# Mutating a nanobody against a clostridial PilZ domain-containing protein

The target was a PilZ domain-containing protein from Clostridia, possibly a single domain of it.

Target sequence: MFFNSKKTKAKKENEARLKRINNFEVRYVTTRDPNQYGESIIGKGCVINILNNQFIIQSDSNVIFTHSIESLQCSELMSQNGIILSYTDDKTGEYVEVIAYYKYHRK

Starting nanobody: QLQLVESGGGLVQAGGSLRLSCTASGSANAMGWFRQGPGKEREFVAYIRIIVDSTYYADSVKGRFTISRDNAKNTLYLQMNSLKSEDTAVYYCAARSFALGPTLVWGKGTRVTVSS

Co-folded model of the target and the binder:
């Protein structure tokens, strides 16, 4: 009896991607609704911390975003200057999307 | 620490109207209303995303209920029109912040009874 290896592999790859950006400095964090134009800033001058299986973005002691790394989806921006973080709220069905822009551009 | 207090529930005649309020004691990125009727599971009613100003409604209340917010008072409203007996429930305010993660914070609820 075998587990669905596609889901397990995708989940592990997603978690590895999140772990690779641990301790990255973030210039700003935004949120958007795909049905509306534009992004709204929700934090500036942040750092990414992974602690106790939680992916945390914070500015000093002020927490901007928190989510379990096990269920947080991510995709790097095409420009590679940031990462899209997303999940679907199981109570409302809402697709939640937050974008973290790295302080330093990767070459 | 995010806390929610509902008010405005009561007894109302079918076809009537009622306005619920929910005051938050902290920052939220989304707020909404759920309800639980007798012998039923808690169900989604309406939801508003605060920063991007988007609203969502359950099919059963579309066109009859309107969700809105007063940002200055940090207060969420649910205007309920054309009430039906099926709308009888305890109505719960719920909220989420990006800082606290996806877990909803709940109020204590306010009872709405629609008499036929």
């Amino acid at each position: 009896m075998f587990f669905n290896s596609k889901k397990t592999k995708a989940k592990k790859e997603n978690e590895a991607r999140l772990k690779r950006i641990n301790n990255f400095e973030v210039r700003y964090v935004t949120t958007r609704d795909p049905n509306q134009y534009g992004e709204s800033i929700i934090g500036k001058g942040c750092v990414i911390n992974i602690l106790n299986n939680q992916f945390i973005i914070q500015s000093d002691s002020n927490v901007i975003f928190t989510h379990s790394i096990e269920s947080l989806q991510c995709s790097e921006l095409m420009s590679q200057n940031g990462i899209i973080l997303s999940y679907t709220d199981d109570k409302t069905g809402e697709y939640v999307e937050v974008i973290a822009y790295y302080k330093y551009h990767r070459k | 620490q995010l806390q929610l207090v509902e008010s405005g529930g009561g007894l109302v005649q079918a076809g009537g109207s009622l306005r619920l309020s929910c005051t938050a004691s902290g920052s939220a990125n989304a707020m909404g209303w759920f309800r639980q009727g007798p012998g039923k599971e808690r169900e989604f009613v309406a939801y508003i995303r605060i920063i991007v100003d988007s609203t969502y409604y359950a099919d059963s209340v579309k066109g009859r209920f309107t969700i809105s917010r007063d940002n200055a008072k940090n207060t969420l409203y649910l205007q309920m029109n054309s009430l039906k007996s099926e709308d009888t429930a305890v109505y719960y305010c719920a909220a989420r912040s990006f800082a606290l993660g996806p877990t909803l914070v709940w109020g204590k609820g306010t009872r709405v009874t629609v008499s036929s």

The site comprised strands bearing the target's Phe65, Thr66, Tyr87, Asp89 and Glu94, together with loops at Arg32–Gln36 and Lys91–Thr92. Numbering is sequential along each chain and follows no antibody scheme. All structures and outcomes were computed, and none was confirmed experimentally. Each round began from the best design so far.

## Round 1: Y47K, V52I, G101R

The binder's Tyr47 lay against target Thr92 and Glu94, Val52 met target Arg32 and Gln36, and Gly101 grazed target Thr66. In predicted binding, the variant was impaired, and the starting design was retained. No reliable pose emerged, leaving the cause unresolved.

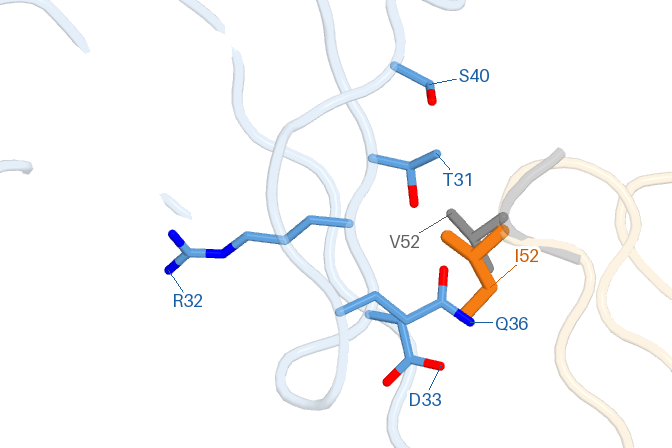
V52I overlaid on the earlier pose, with the old side chain gray, the new one orange and target residues, including Arg32 and Gln36, blue. Here and below, any dashes link polar atoms that lie close in one sampled model; only those that persist from model to model count as bonds in the text.

## Round 2: F98Y

The binder's Phe98 touched target Thr31, Ile42, Phe65 and Val98 and paired its backbone with target Thr66. F98Y yielded a binder predicted to grip more firmly and was carried forward. Tyrosine exchanged target Thr31 and Ile42 for Val96, while binder Ala99 gained a backbone hydrogen bond to target Ile64. Better strand pairing may have outweighed contacts lost elsewhere.

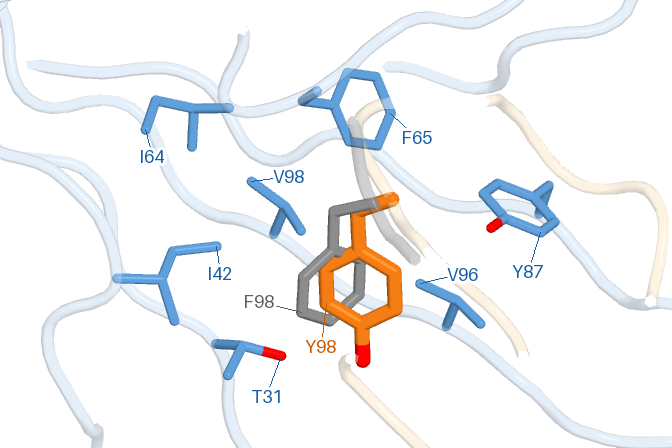
F98Y among target Ile42, Phe65 and Val96.

## Round 3: V52F, S54A, S97N

The binder's Val52 rested on target Thr31 and Arg32, Ser54 hydrogen-bonded to target Asp33, and Ser97 had no consistent partner. Predicted affinity improved greatly, and all three mutations were kept. Phe52 additionally reached target Asp33, Gln36 and Ser40, Ala54 touched target Gln36, and Asn97 remained unengaged. The ring's broader coverage of the loop plausibly helped, although its contribution was not isolated here.

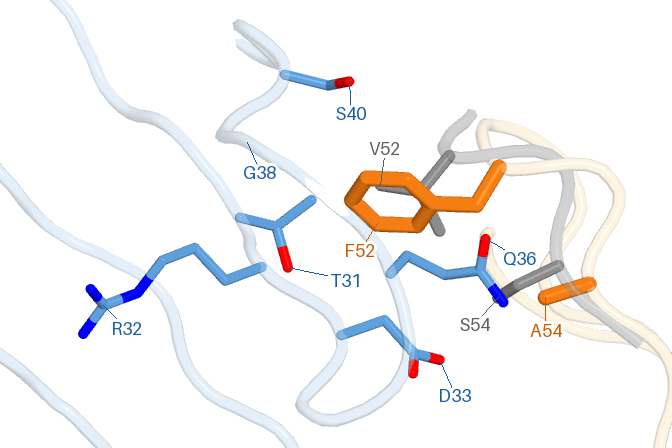
V52F and S54A beside target Arg32, Asp33 and Gln36.

## Round 4: Y47F, A54M, Y98F

The binder's Tyr47 contacted target Glu94, Ala54 target Gln36, and Tyr98 the hydrophobic patch around target Phe65. The combination amounted to a large downgrade in predicted binding. The variant could not be placed reliably, and the removal of two hydroxyls could not be separated from methionine's added bulk.

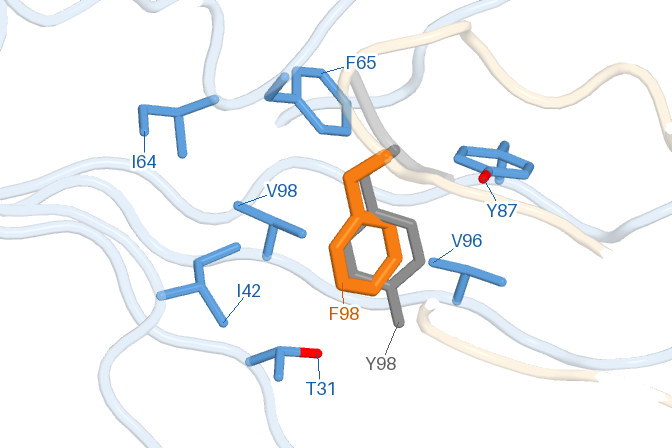
Y98F near target Phe65, Val96 and Val98.

## Round 5: R96K

The binder's Arg96 formed salt bridges with target Asp89 and Glu94 and touched target Val96. Modelled binding was improved, making this the best design so far. Lysine bridged only to Asp89, while binder Tyr98 gained a hydrogen bond to Glu94, and binder Phe44 and Tyr47 met target Thr92. The smaller cation perhaps let its neighbours settle closer.

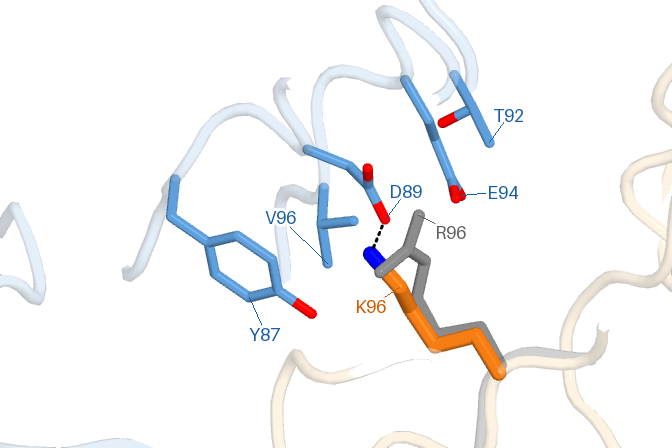
R96K beside target Asp89 and Glu94.

## Round 6: F52L, G101R, P102A

The binder's Phe52 covered the target's Arg32 loop, Gly101 skimmed target Thr66, and Pro102 rested on target His67 and Tyr87. The resulting binder was expected to hold far less firmly than the best design so far. No dependable pose was found, though trimming two packing residues may have contributed.

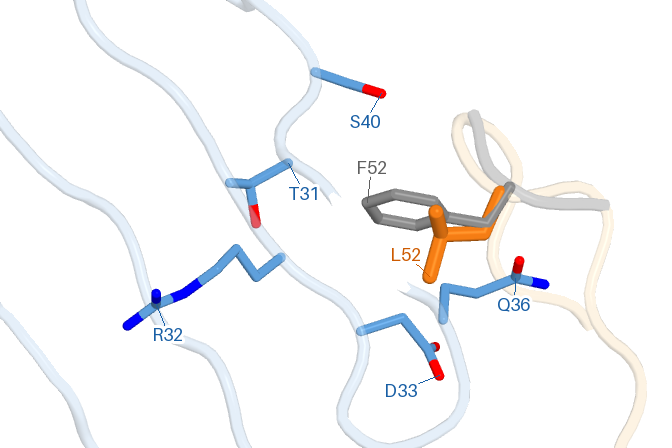
F52L superposed on the earlier pose near target Arg32 and Gln36.

## Round 7: F52V, K96R, Y98F

These reversions replaced binder Phe52 on the target's Arg32 loop, Lys96 at target Asp89, and Tyr98 at target Phe65 and Glu94. Computed affinity worsened sharply. No credible complex resulted, and the loss was consistent with undoing mutations from the earlier gains.

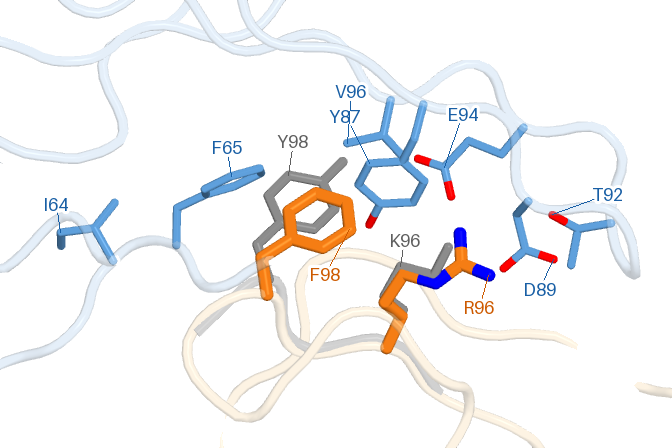
Y98F and K96R overlaid on the earlier pose near target Phe65 and Asp89.

## Round 8: K96Y

The binder's Lys96 formed a salt bridge with target Asp89. K96Y was a major downgrade to modelled binding. The pose was uncertain, but a bulky neutral ring probably suited this acidic spot less than either lysine or arginine.

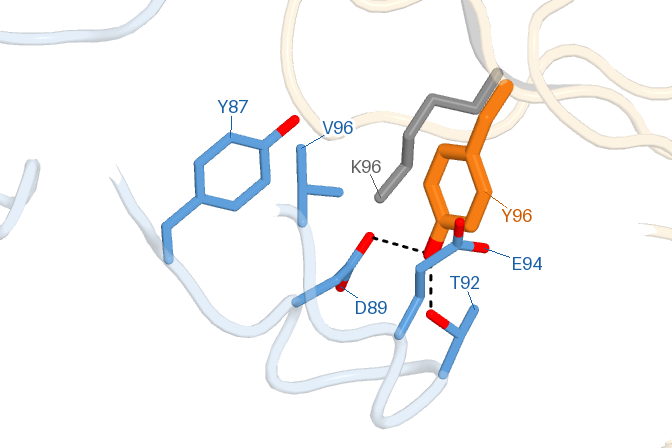
K96Y beside target Asp89 and Glu94.

## Round 9: R49H, K96E, Y98S

The binder's Arg49 formed salt bridges with target Asp33 and Glu94, Lys96 paired with target Asp89, and Tyr98 lay against target Phe65. Predicted binding was severely impaired. With no trustworthy pose, repulsion between carboxylates and lost aromatic packing remained only plausible explanations.

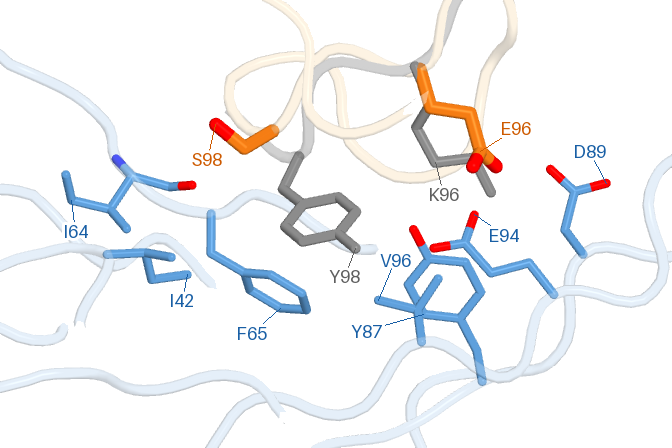
Y98S and K96E superposed on the earlier pose near target Phe65 and Asp89.

## Round 10: P102S

The binder's Pro102 sat against target His67 and Tyr87. P102S yielded a binder predicted to grip much more weakly. Serine only brushed those residues and target Asp89, while binder Tyr98 and Ala99 lost packing against target Val98 and Ile64, respectively. Proline probably both complemented the aromatic rings and stiffened its own loop.

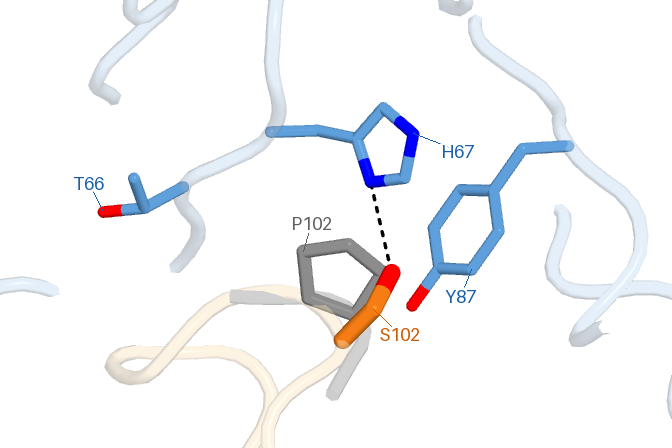
P102S beside target His67 and Tyr87.

## Round 11: Y47L

The binder's Tyr47 touched target Thr92 and Glu94, hydrogen-bonding to the latter. Expected affinity fell steeply. Leucine kept only the Glu94 packing, and binder Lys96 gained a salt bridge to that residue. This apparently could not replace the ring's reach and its hydroxyl.

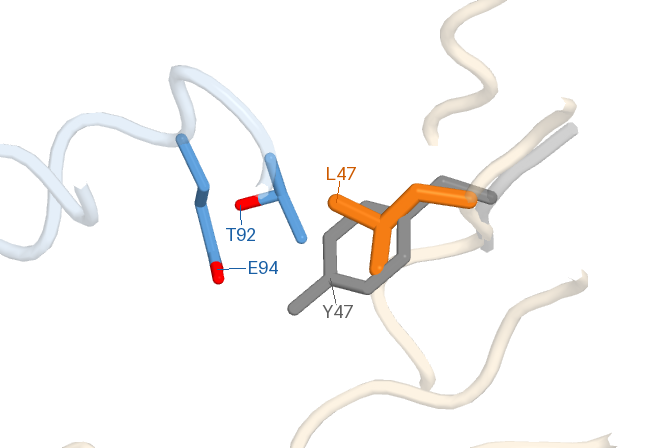
Y47L beside target Thr92 and Glu94.

## Round 12: I51N, Y98I, G101Y

The binder's Ile51 touched target Ser40, Tyr98 engaged target Phe65 and Glu94, and Gly101 scarcely met target Thr66. Together the mutations were a large downgrade to computed binding. No pose was secure enough to show which mattered most.

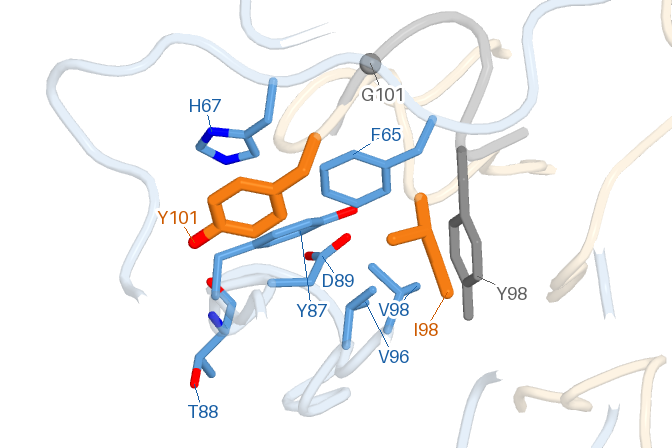
Y98I and G101Y overlaid on the earlier pose near target Phe65 and Tyr87.

## Round 13: Y47I

The binder's Tyr47 spanned target Thr92 and Glu94. In predicted binding, the Y47I variant was strongly impaired. Isoleucine retained only Thr92, the contact leucine had lost. Neither aliphatic residue covered both partners or offered a hydrogen bond, which likely explained both outcomes.

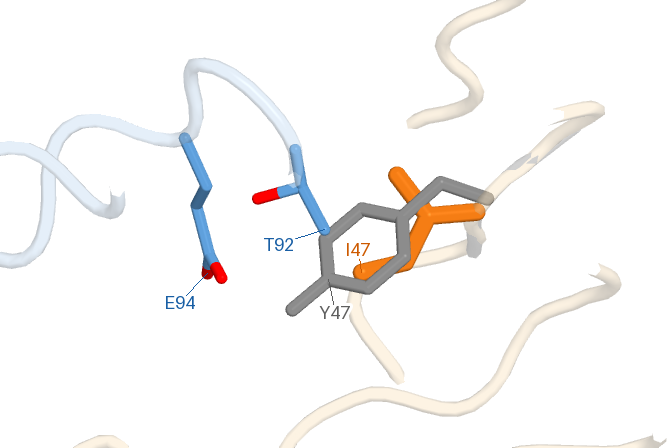
Y47I beside target Thr92 and Glu94.

## Round 14: R49L, G101L, P102R

The binder's Arg49 linked target Asp33 and Glu94, Gly101 grazed target Thr66, and Pro102 met target His67 and Tyr87. The mutations gave a binder modelled to hold far less tightly. Its placement was unreliable, but leucine could not have reproduced arginine's salt bridges, and losing proline may have compounded this.

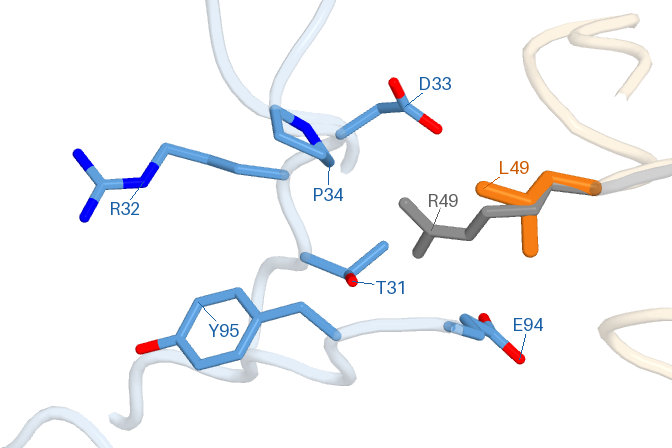
R49L superposed on the earlier pose near target Asp33 and Glu94.

## Round 15: R49Q, F52N, Y98W

The binder's Arg49 and Phe52 both engaged target Thr31 through Asp33, while Tyr98 occupied the target's Phe65 patch. Predicted affinity worsened greatly. No convincing pose distinguished lost charge, reduced packing and tryptophan's bulk as causes.

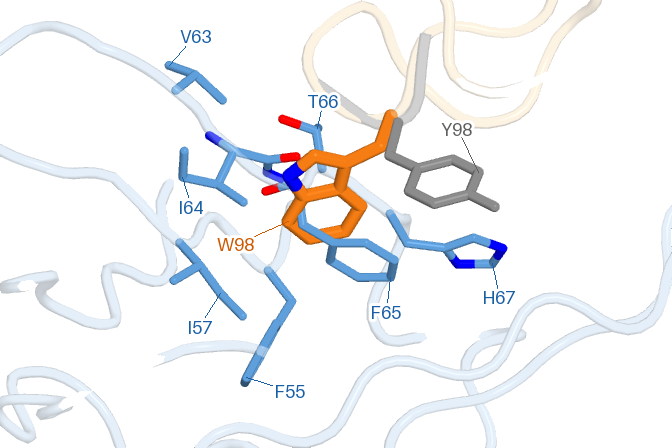
Y98W overlaid on the earlier pose near target Ile64, Phe65 and Thr66.

## Round 16: F52N

The binder's Phe52 covered target Thr31, Arg32, Asp33, Gln36 and Ser40. F52N alone was a severe downgrade to expected binding. The pose was undetermined, but the result suggested that this surface, although polar, favored a broad ring over a small amide.

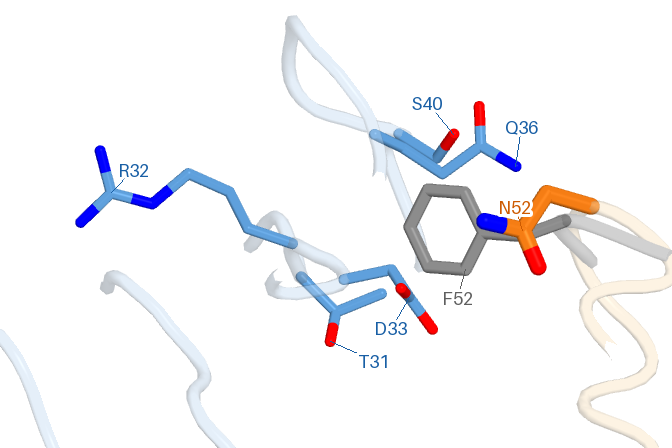
F52N superposed on the earlier pose near target Arg32, Gln36 and Ser40.

## Round 17: Y56K, K96W, G101N

The binder's Tyr56 hydrogen-bonded to target Asp33 and Asn35, Lys96 paired with target Asp89, and Gly101 skimmed target Thr66. Modelled binding was heavily impaired. No reliable complex emerged, and although the aromatic replacement of lysine echoed K96Y, the other mutations may have contributed.

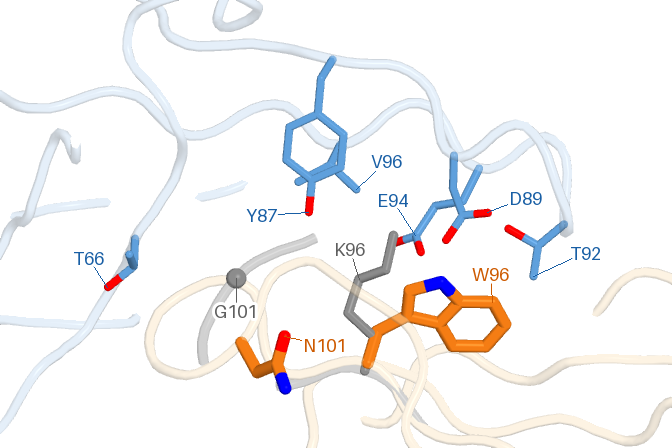
K96W and G101N overlaid on the earlier pose near target Thr66 and Asp89.

## Round 18: Y98H

The binder's Tyr98 contacted target Phe65, Val96 and Val98 and hydrogen-bonded to target Glu94. Y98H yielded a binder predicted to grip far less firmly. Histidine preserved the backbone pairing but lost target Val98 and Glu94, presumably because its ring was too short.

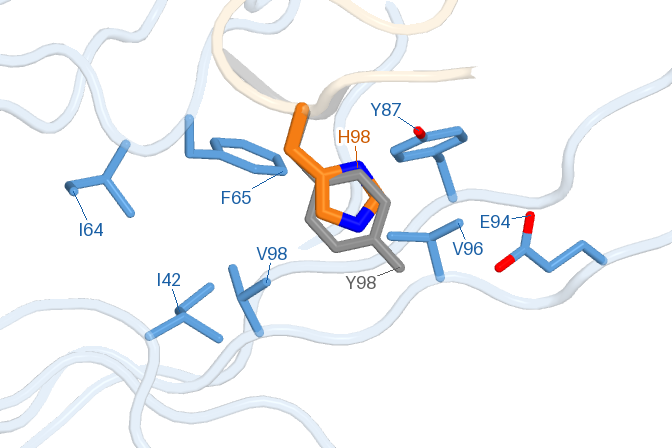
Y98H among target Phe65, Glu94 and Val98.

## Round 19: Y98F

This mutation removed the hydroxyl through which binder Tyr98 bonded to target Glu94. Computed affinity dropped sharply. Phenylalanine kept the hydrophobic and backbone contacts and added target Ile42, implicating the hydroxyl. The Glu94 bond was probably only part of the reason, since tyrosine had been favored without it in round 2.

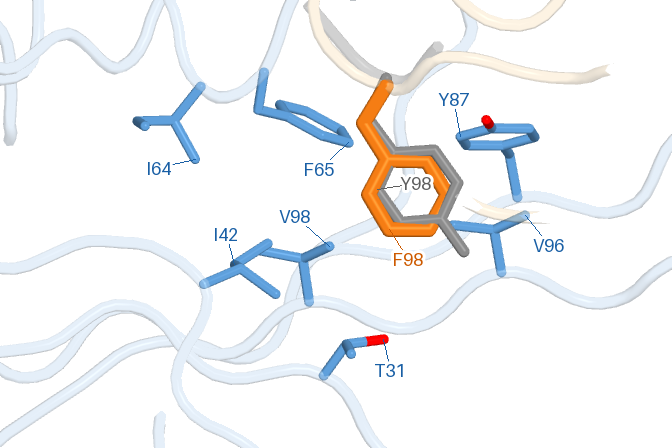
Y98F among target Ile42, Phe65 and Val96.

## The design carrying V52F, S54A, R96K, S97N and F98Y

The overall best design arose in round 5. It was predicted to bind far better than the starting nanobody, and its interface was modelled with confidence.

Final sequence: QLQLVESGGGLVQAGGSLRLSCTASGSANAMGWFRQGPGKEREFVAYIRIIFDATYYADSVKGRFTISRDNAKNTLYLQMNSLKSEDTAVYYCAAKNYALGPTLVWGKGTRVTVSS

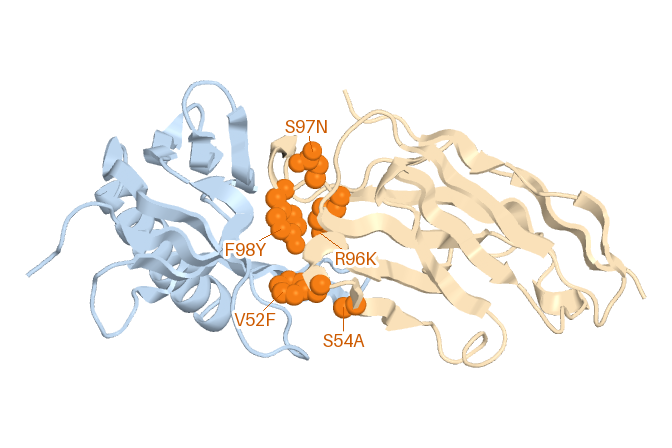
The whole final complex, with the target pale blue, the binder pale orange and side chains that differ from the start as orange spheres.

## What the predictions favored

Along the target's strands, the predictions favored tyrosine at binder position 98, with its ring on the hydrophobic patch and its hydroxyl at target Glu94. Binder Ala99 extended the backbone pairing, and Pro102 was preferred against target His67 and Tyr87. Lysine at binder position 96 suited target Asp89, tyrosine at 47 spanned target Thr92 and Glu94, and phenylalanine at 52 covered the target's Arg32 loop. Binder Arg49 and Tyr56 supplied polar bonds around target Asp33, although neither was mutated alone.

The single mutations to avoid in the binder, by these predictions, were leucine or isoleucine at 47, asparagine at 52, tyrosine at 96, histidine or phenylalanine at 98, and serine at 102. Gly101 was replaced only in combinations, so its tolerance remained unknown. Overall, the predictions favored cations facing the target's carboxylates and aromatic rings able to span several target residues at once.